Nanobody side chains at a DUF1735 domain: questions and answers

Target, a DUF1735 domain-containing protein from Flavobacterium: MKKIYLLFLLALALCGCEKDDICDSSTSTTPRLVIEFYDYTNPAVLKNVTDLKVMGTGADEAIVFNSTLPEEDQNRYLANTNKIMLPLKINDDTVEYTLTLNSGNAVLNVTDIIRLNYTRTSEYVSRACGYKTLFKLNPDFNDNTSPLIINNIPTANSGNWIRNVEIIKSNLETENETHVKIFF
Starting binder, a nanobody (VHH): QVQLVESGGGLVQAGGSLRLSCAASGRTSGINATAWFRQAPGKEREFVAAVYRSGMTRYADSVKGRFTISRDNAKNTVFLQMNSLKPEDTAVYYCAALYHGYRPSSEEYYKYWGQGTQVTVSS

Here is the predicted structure of the unmutated complex.
Amino acid sequence: MKKIYLLFLLALALCGCEKDDICDSSTSTTPRLVIEFYDYTNPAVLKNVTDLKVMGTGADEAIVFNSTLPEEDQNRYLANTNKIMLPLKINDDTVEYTLTLNSGNAVLNVTDIIRLNYTRTSEYVSRACGYKTLFKLNPDFNDNTSPLIINNIPTANSGNWIRNVEIIKSNLETENETHVKIFF
Amino acid sequence: QVQLVESGGGLVQAGGSLRLSCAASGRTSGINATAWFRQAPGKEREFVAAVYRSGMTRYADSVKGRFTISRDNAKNTVFLQMNSLKPEDTAVYYCAALYHGYRPSSEEYYKYWGQGTQVTVSS
Repeated sequence: MKKIYLLFLLALALCGCEKDDICDSSTSTTPRLVIEFYDYTNPAVLKNVTDLKVMGTGADEAIVFNSTLPEEDQNRYLANTNKIMLPLKINDDTVEYTLTLNSGNAVLNVTDIIRLNYTRTSEYVSRACGYKTLFKLNPDFNDNTSPLIINNIPTANSGNWIRNVEIIKSNLETENETHVKIFF
Repeated sequence: QVQLVESGGGLVQAGGSLRLSCAASGRTSGINATAWFRQAPGKEREFVAAVYRSGMTRYADSVKGRFTISRDNAKNTVFLQMNSLKPEDTAVYYCAALYHGYRPSSEEYYKYWGQGTQVTVSS
């Protein structure tokens, strides 16, 4: 009888102590840029990229798309989907990515470079979770501050394999929506 | 530094057709997309259709399948072919140019505007 009350009191103390000190996995985090790919000739139709490798300028490793593959498997870096998510830098107002389609195919590989420009806002989440960063893609400029720059040409809307780009949502607050569409 | 001139508006009966033209002059090489917007009396201006320099097109749901936007690169002219016209298509139609931009449906990013052309569809 007395031992049961002690166990019950101990359980209550554990519940009370952990509520405010734990950052739940369900808590929203710093969002990534959501990019969807579409067929240029039929722009309502989603289109899978083929062996897309994405490498950040200055990064040590390409973006991992297939994390369940072993670290030595090069296919872990290759997307074959119609949707990817790319992180933005939280310590800078710009990020640059090299996007290589048909990576590893010496005949068919083709590369475009995109640079994203944005502003950042820190948002307090909780004492346990700290802060997250929200992003806003810049307005449509025609200089080095344009929201998306292809192959270092601020006025371009196409590249070597990218045929067109649209910004659908400028405020990057969640990953449950598409921010950018790429047509190829 | 870009001038846009619309033409081709007028009065037409429901079910009829009209073709609008938008001639661009000046520094046209910076135009990424050309679009049509329209404003009916007492309503906000709304997106109708856009054509990119690349040739890709976009349509508002209300006109999809009835309107076709096209571009003649040699003459810096964009056309809006309007078929199966309805009384609710009655509006002033504006041509606009998106100068180095990525947001074709958002009128706030269109730098250059024409004066508009009236389209009236009688029942």

Residues are numbered sequentially along each chain shown, not by an antibody scheme. The target site combines strand residues, including Leu148, Asn164 to Ile167 and Phe183, with loops around Tyr40, Pro43, Asn138 to Asp140, Pro147 and Thr155 to Asn157. It therefore offers greasy patches, exposed backbone and two acids, Glu166 and Asp140. In the starting design, the binder's CDR2 covers Tyr40, Pro43, Asn164, Glu166 and Phe183, while CDR3 reaches most of the rest.

Structures and outcomes alike are computed, not measured: a structure prediction model judged each interface, and whether any design really binds is unknown. Each trial is compared with the reference, meaning the best design so far, which at first is the starting binder.

Trial 1. Q: Tyr52 in CDR2 packs on the target's Asn164 and Glu166 and hydrogen-bonds to Glu166. What does Tyr52Lys do?
A: The modelled interface deteriorates greatly, and the reference stands. Lys52 cannot be placed with confidence. Its positive charge might seem to suit Glu166, but it has no aromatic ring, and losing that packing surface probably costs more.

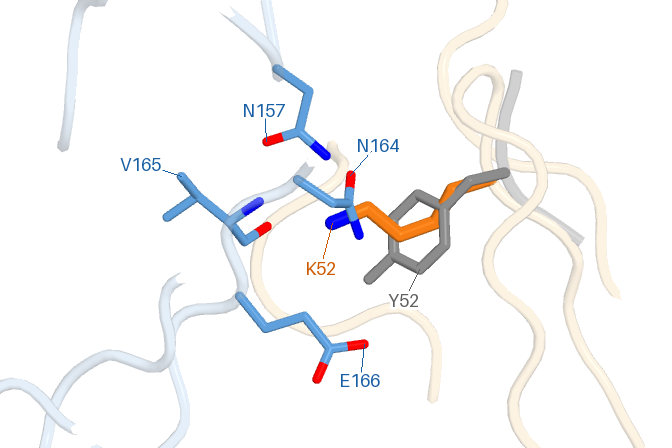
Close-up of Tyr52Lys laid onto the earlier design's pose, with the old side chain gray, the new one orange and target residues Asn157, Asn164, Val165 and Glu166 blue. Throughout, dashed lines are the polar contacts of just the one model drawn; the discussion ignores those that don't recur across predictions.

Trial 2. Q: Met56, also in CDR2, packs on the target's Pro43, Asn164 and Phe183. What does Met56Phe do?
A: The modelled interface deteriorates, though not drastically, so Met56 stays. Phe56 keeps all three contacts and adds Tyr40, and the binder's Arg58 now packs on Glu166. Against that, binder residues Asn32 and Ser54 lose their packing on Asn157 and Tyr40. The bulkier, stiffer ring may disturb its neighbours, but the contacts alone don't settle it.

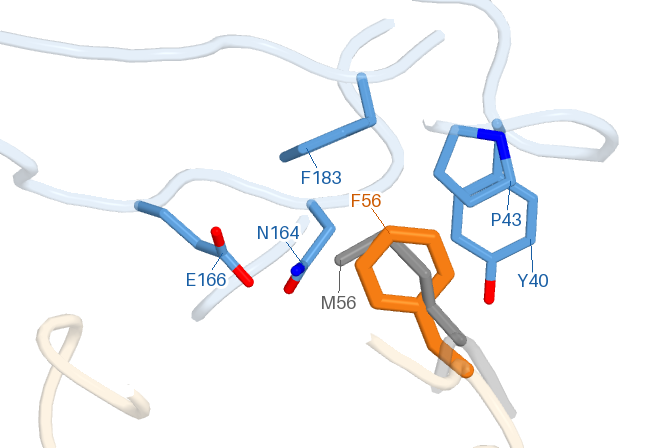
Close-up of Met56Phe with target residues Tyr40, Pro43, Asn164, Glu166 and Phe183.

Trial 3. Q: Arg58 in CDR2 forms a salt bridge with the target's Glu166 and packs on Phe183, with the like-charged Lys181 close by. What does Arg58Asn do?
A: A severe deterioration of the modelled interface; the edit is dropped. Asn58 has no reliable position. Asparagine is shorter and neutral, so it cannot replace the salt bridge, which likely outweighs any relief from Lys181.

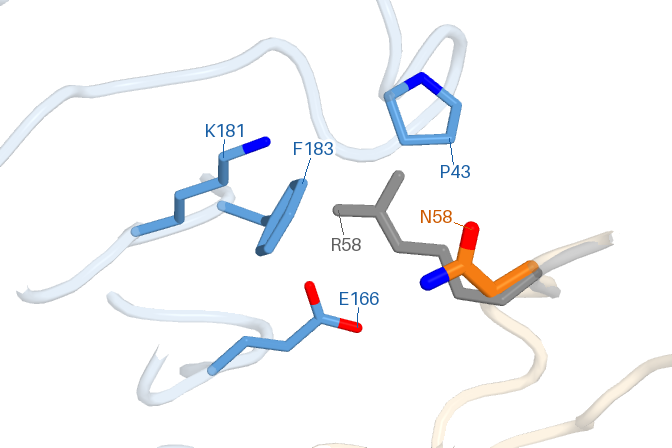
Close-up of Arg58Asn laid onto the earlier design's pose, with target residues Pro43, Glu166, Lys181 and Phe183.

Trial 4. Q: Tyr102 in CDR3 packs on the target's Pro147, Leu148, Val165 and Ile167. Its side chain hydrogen-bonds to the backbone of Leu148 and Ala156, and its own backbone bonds to Asp140 and Ile167. What does Tyr102Trp do?
A: The modelled interface deteriorates sharply, leaving the reference unchanged. The model gives Trp102 no dependable placement. Tryptophan is aromatic too, but it is larger and lacks tyrosine's hydroxyl, a poor exchange, it seems, at so closely engaged a position.

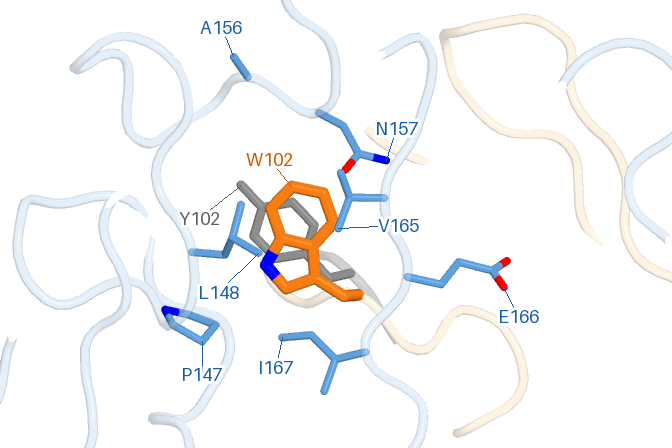
Close-up of Tyr102Trp laid onto the earlier design's pose, with target residues Pro147, Leu148, Ala156, Asn157, Val165, Glu166 and Ile167.

Trial 5. Q: Two CDR2 residues change together, Tyr52Ser + Met56Arg. The first position serves Asn164 and Glu166, the second Pro43, Asn164 and Phe183. What happens?
A: The modelled interface is much the worse for it, and neither edit is kept. Neither new side chain is confidently positioned. Serine is too small to replace tyrosine's packing, and arginine brings charge to a largely greasy contact; either could be at fault, and the pair cannot be separated.

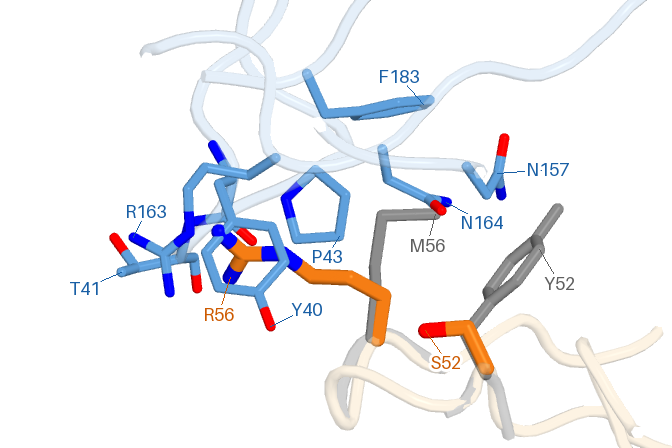
Close-up of Tyr52Ser + Met56Arg laid onto the earlier design's pose, with target residues Tyr40, Thr41, Pro43, Asn157, Arg163, Asn164 and Phe183.

Trial 6. Q: His100 in CDR3 packs on the target's Asn142 and Thr155. What does His100Thr do?
A: The modelled interface improves greatly, and Thr100 is carried forward in a new reference. The binder shifts, and Thr100 packs on Asp140, Phe141 and Pro147. Elsewhere in the binder, Ser54 gains a hydrogen bond to Asn164, Tyr99 packs on Phe141, and Gly101 pairs backbone to backbone with Ile167. Tyr102 gives up its bonds to Asp140 and Leu148, while Arg58 is no longer close to Lys181. Perhaps the smaller side chain lets CDR3 settle differently.

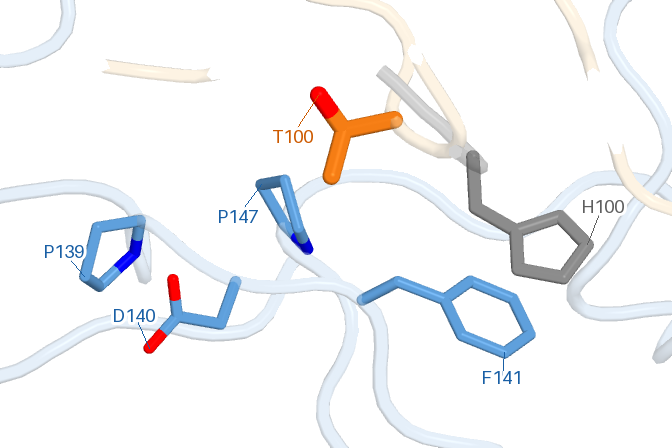
Close-up of His100Thr, the old binder laid onto the new pose, with target residues Pro139, Asp140, Phe141 and Pro147.

Trial 7. Q: In the new reference, Tyr52 still packs on the target's Asn164 and Glu166 and hydrogen-bonds to Glu166. What does Tyr52His do?
A: The modelled interface deteriorates greatly; Tyr52 remains. His52 is not placed with any certainty. Histidine keeps an aromatic ring, but a smaller one without the phenol hydroxyl, so a ring alone appears insufficient.

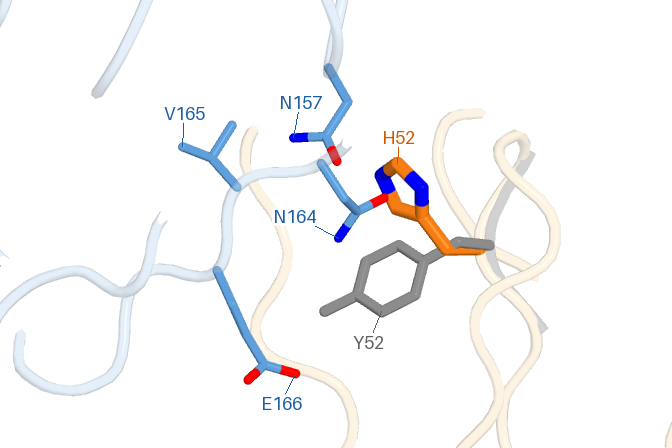
Close-up of Tyr52His laid onto the earlier design's pose, with target residues Asn157, Asn164, Val165 and Glu166.

Trial 8. Q: Tyr99 in CDR3 packs on the target's Phe141. What does Tyr99Asn do?
A: It brings a large deterioration in the modelled interface and is not kept. Asn99 packs on Asn142 instead, while the binder's Thr100 loses Phe141 and its Tyr102 loses Pro139. A small polar side chain is probably a poor partner for phenylalanine.

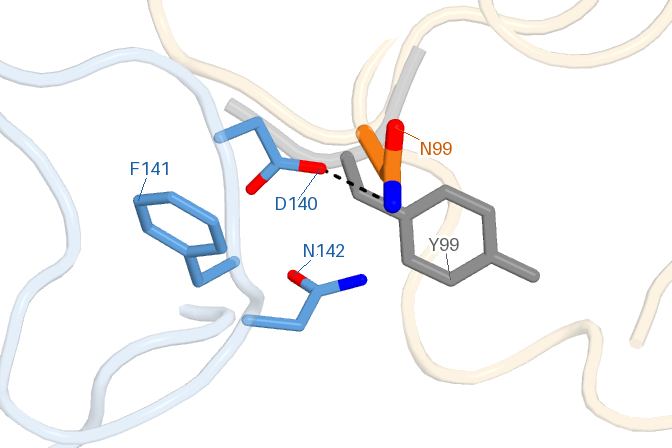
Close-up of Tyr99Asn with target residues Asp140, Phe141 and Asn142.

Trial 9. Q: Met56 now packs on the target's Tyr40 as well as Pro43, Asn164 and Phe183. What does Met56Ser do?
A: The modelled interface deteriorates severely, so methionine stays. Ser56 has no trustworthy placement. Serine is short and polar, and likely cannot fill the space that methionine's long, greasy side chain occupies.

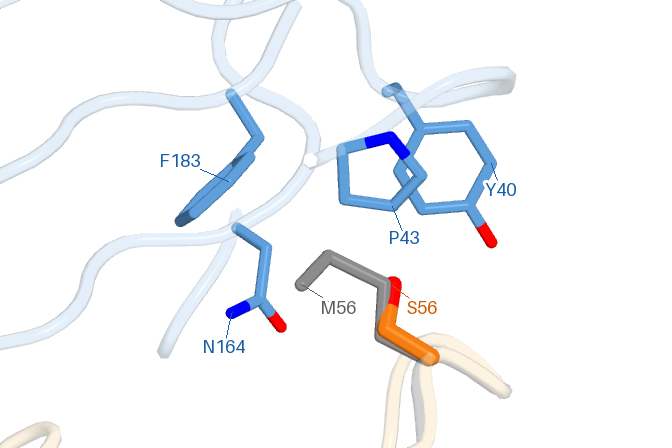
Close-up of Met56Ser laid onto the earlier design's pose, with target residues Tyr40, Pro43, Asn164 and Phe183.

Trial 10. Q: Ser54 in CDR2 bonds through its backbone to the target's Tyr40 and also hydrogen-bonds to Asn164. Tyr109 in CDR3 packs on Pro139 and hydrogen-bonds to Ser170. What does Ser54Glu + Tyr109Trp do?
A: The modelled interface deteriorates sharply, and both edits are discarded. Neither replacement is placed confidently. Glutamate is larger and charged, and tryptophan lacks the tyrosine hydroxyl; which matters more cannot be told from the pair.

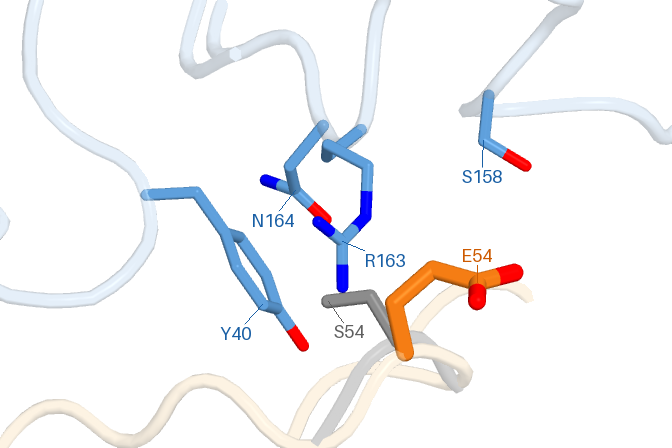
Close-up of Ser54Glu laid onto the earlier design's pose, with target residues Tyr40, Ser158, Arg163 and Asn164.

Trial 11. Q: Arg103 in CDR3 pairs backbone to backbone with the target's Ile167 and packs on Ile168. What does Arg103Ile do?
A: A large deterioration in the modelled interface, and Arg103 is retained. The model is unsure where Ile103 goes. The contacts don't explain this fully, since isoleucine also has a backbone and could pack on Ile168. Losing arginine's length and charge is one possible cause.

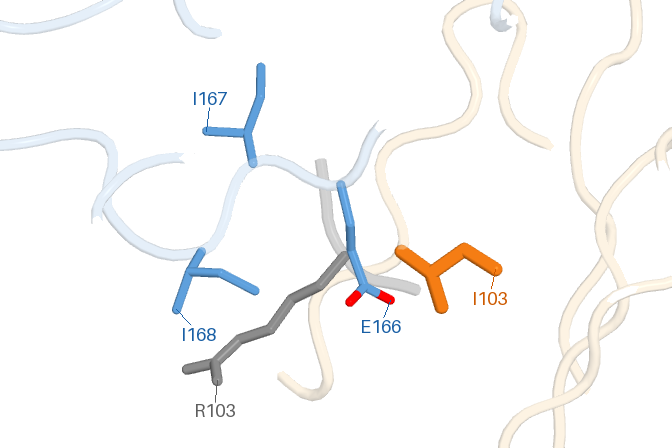
Close-up of Arg103Ile laid onto the earlier design's pose, with target residues Glu166, Ile167 and Ile168.

Trial 12. Q: Tyr52 serves the target's Asn164 and Glu166, and Tyr109 serves Pro139 and Ser170. What does Tyr52Thr + Tyr109Asp do?
A: The modelled interface becomes far poorer, and the reference holds. Thr52 makes no lasting contact with the target, and Asp109 sits against the like-charged Asp140. The binder shifts: Tyr99 trades Phe141 for Asn142, Ser54 loses its bond to Asn164, and Asn32 leaves Asn157. Thr100 gains a hydrogen bond to Asp140, which does not compensate. Repulsion between the two acids may contribute, but the edits are not isolated.

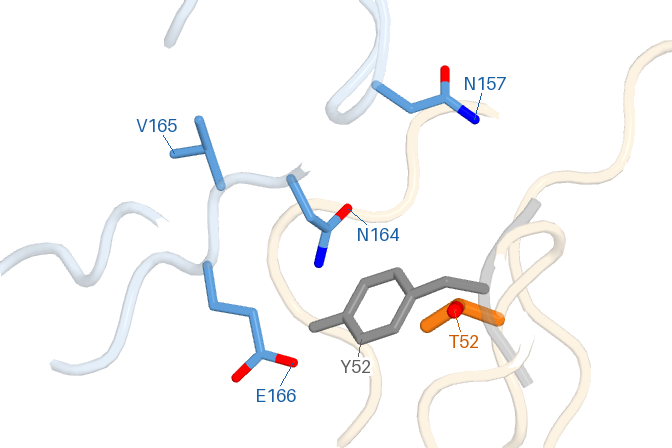
Close-up of Tyr52Thr with target residues Asn157, Asn164, Val165 and Glu166.

Trial 13. Q: Gly30 in CDR1 only grazes the target's Thr155. Tyr102 now packs on Asn138, Pro139, Pro147, Ile167 and Ser170, and its side chain bonds to the backbone of Leu137 and Asn138. What does Gly30Tyr + Tyr102Trp do?
A: The modelled interface deteriorates greatly; neither edit survives. Both new side chains lack a confident position. Trp102 also fared badly alone in the earlier pose, so its bulk and missing hydroxyl are suspects, but Tyr30's share is unknown.

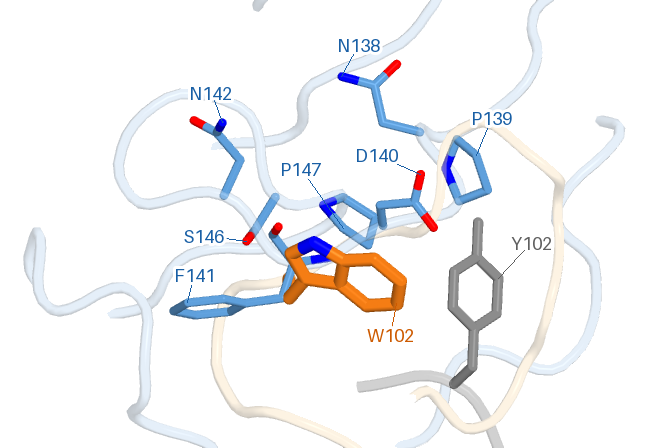
Close-up of Tyr102Trp laid onto the earlier design's pose, with target residues Asn138, Pro139, Asp140, Phe141, Asn142, Ser146 and Pro147.

Trial 14. Q: Tyr99 packs on the target's Phe141, and its neighbour Thr100 on Asp140, Phe141 and Pro147. What does Tyr99Trp + Thr100Ile do?
A: The modelled interface suffers a severe deterioration, and both residues revert. Trp99 keeps Phe141, but Ile100 packs on Pro147 and Thr155, giving up Asp140 and Phe141. The binder's Arg58 is again close to Lys181, and Met56 loses Tyr40. Isoleucine's greater bulk may misplace the loop, though the pair leaves this open.

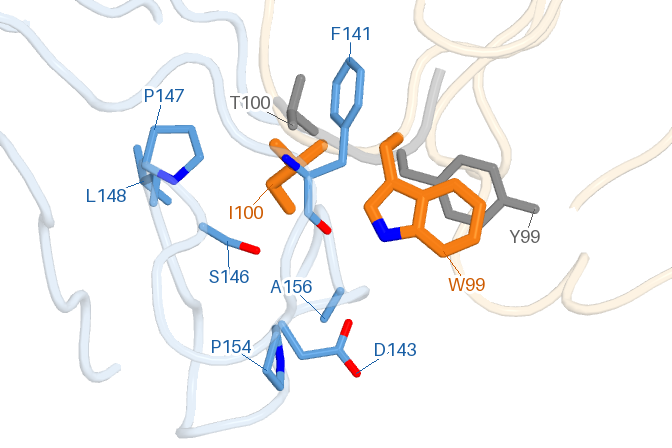
Close-up of Tyr99Trp + Thr100Ile with target residues Phe141, Asp143, Ser146, Pro147, Leu148, Pro154 and Ala156.

Trial 15. Q: Arg58 holds its salt bridge with the target's Glu166, and Arg103 meets Ile167 and Ile168. What does Arg58Tyr + Arg103Tyr do?
A: The modelled interface deteriorates greatly, so both arginines stay. Neither tyrosine is placed reliably. Being neutral, Tyr58 cannot form the salt bridge, a likely part of the loss; the share due to Tyr103 is unresolved.

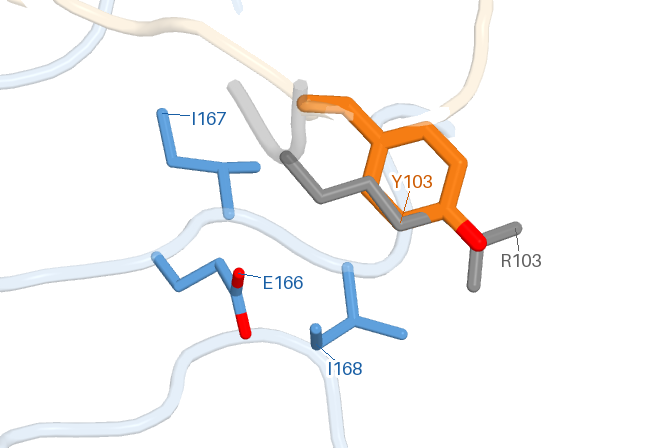
Close-up of Arg103Tyr laid onto the earlier design's pose, with target residues Glu166, Ile167 and Ile168.

Trial 16. Q: What does Tyr102Phe do, given that it removes only the hydroxyl from a ring packed among the target's Asn138, Pro139, Pro147, Ile167 and Ser170?
A: The modelled interface deteriorates, a plain loss rather than a large one, and Tyr102 is kept. Phe102 retains all that packing but loses the hydrogen bonds to the backbone of Leu137 and Asn138. The binder's Met56 also loses Tyr40. The missing hydroxyl is the likely reason.

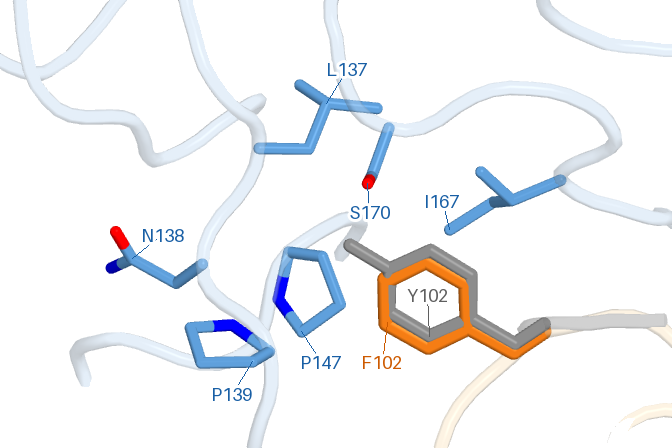
Close-up of Tyr102Phe with target residues Leu137, Asn138, Pro139, Pro147, Ile167 and Ser170.

Trial 17. Q: Gly30 barely meets the target's Thr155, and Gly101 in CDR3 pairs backbone to backbone with Ile167. What does Gly30Phe + Gly101Ala do?
A: The modelled interface improves plainly, and both edits join Thr100 in the new reference. Phe30 packs on Phe141 and Thr155. Ala101 keeps the backbone pairing and adds packing on Ile167. Both glycines gain nonpolar surface, which probably helps, but the credit cannot be divided.

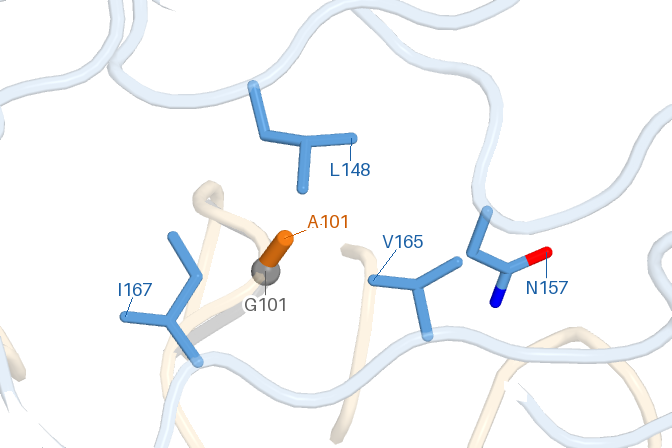
Close-up of Gly101Ala with target residues Leu148, Asn157, Val165 and Ile167.

Trial 18. Q: In this latest reference, Met56 packs on the target's Tyr40, Pro43, Asn164 and Phe183. Arg103 packs on Glu166 and Ile168 and pairs by backbone with Ile167. What does Met56Phe + Arg103Ile do?
A: The modelled interface deteriorates greatly, and the reference is unchanged. Neither new side chain has a confident position. Each edit was also unfavourable alone in an earlier reference, Arg103Ile by far the more so. Losing arginine's charge beside Glu166 may add to the harm.

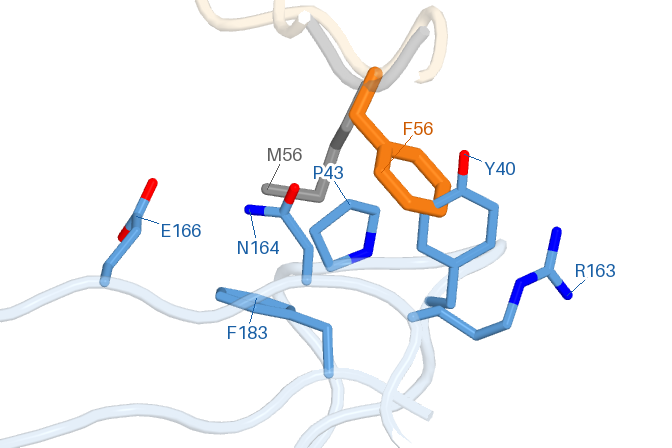
Close-up of Met56Phe laid onto the earlier design's pose, with target residues Tyr40, Pro43, Arg163, Asn164, Glu166 and Phe183.

The overall best is the design from trial 17: the starting binder with Gly30Phe + His100Thr + Gly101Ala. Its modelled interface is far better than the start's, and confidently predicted.

Final binder: QVQLVESGGGLVQAGGSLRLSCAASGRTSFINATAWFRQAPGKEREFVAAVYRSGMTRYADSVKGRFTISRDNAKNTVFLQMNSLKPEDTAVYYCAALYTAYRPSSEEYYKYWGQGTQVTVSS

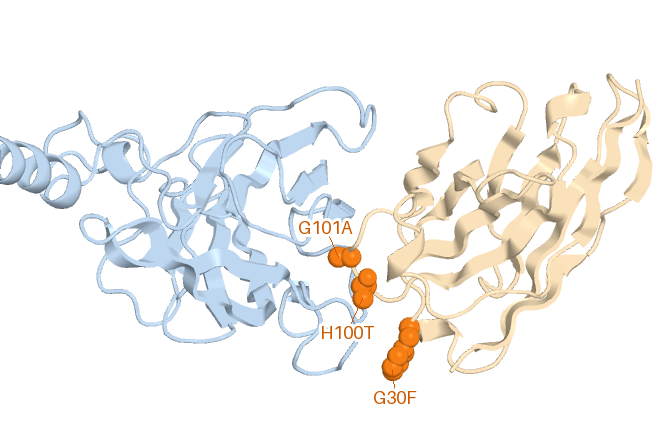
The whole final complex, target pale blue and binder pale orange, with the side chains that differ from the start shown as orange spheres.

What does this target want from a binder? Around Glu166, the predictions favor Tyr52, with both its ring and its hydroxyl, and a positively charged Arg58. Every replacement tried at either position, alone or in a pair, came out far worse. Beside them, position 56 favors a long, flexible, greasy side chain: phenylalanine was tolerated better than serine, but methionine beat both.

In CDR3, Tyr102 is favored for its packing and its hydroxyl; removing the hydroxyl costs something, and tryptophan costs much more. Arg103 is also favored, though its contacts only partly show why. Position 99 favors an aromatic side chain facing Phe141 over asparagine, while tryptophan was tried only in a losing pair. Position 100 favors small threonine over histidine; isoleucine, also tested only in a pair, remains doubtful.

Phe30 and Ala101 are favored together, as modest nonpolar additions near Phe141, Thr155 and Ile167. Ser54 and Tyr109 make useful-looking contacts, but were changed only in pairs, so their individual weight is uncertain. Lys111, which forms a salt bridge with Asp140 in the final design, was never varied.

What the predictions advise against is shrinking or neutralising the CDR2 side chains that meet Glu166, enlarging Tyr102, and, more tentatively, placing an acid beside Asp140.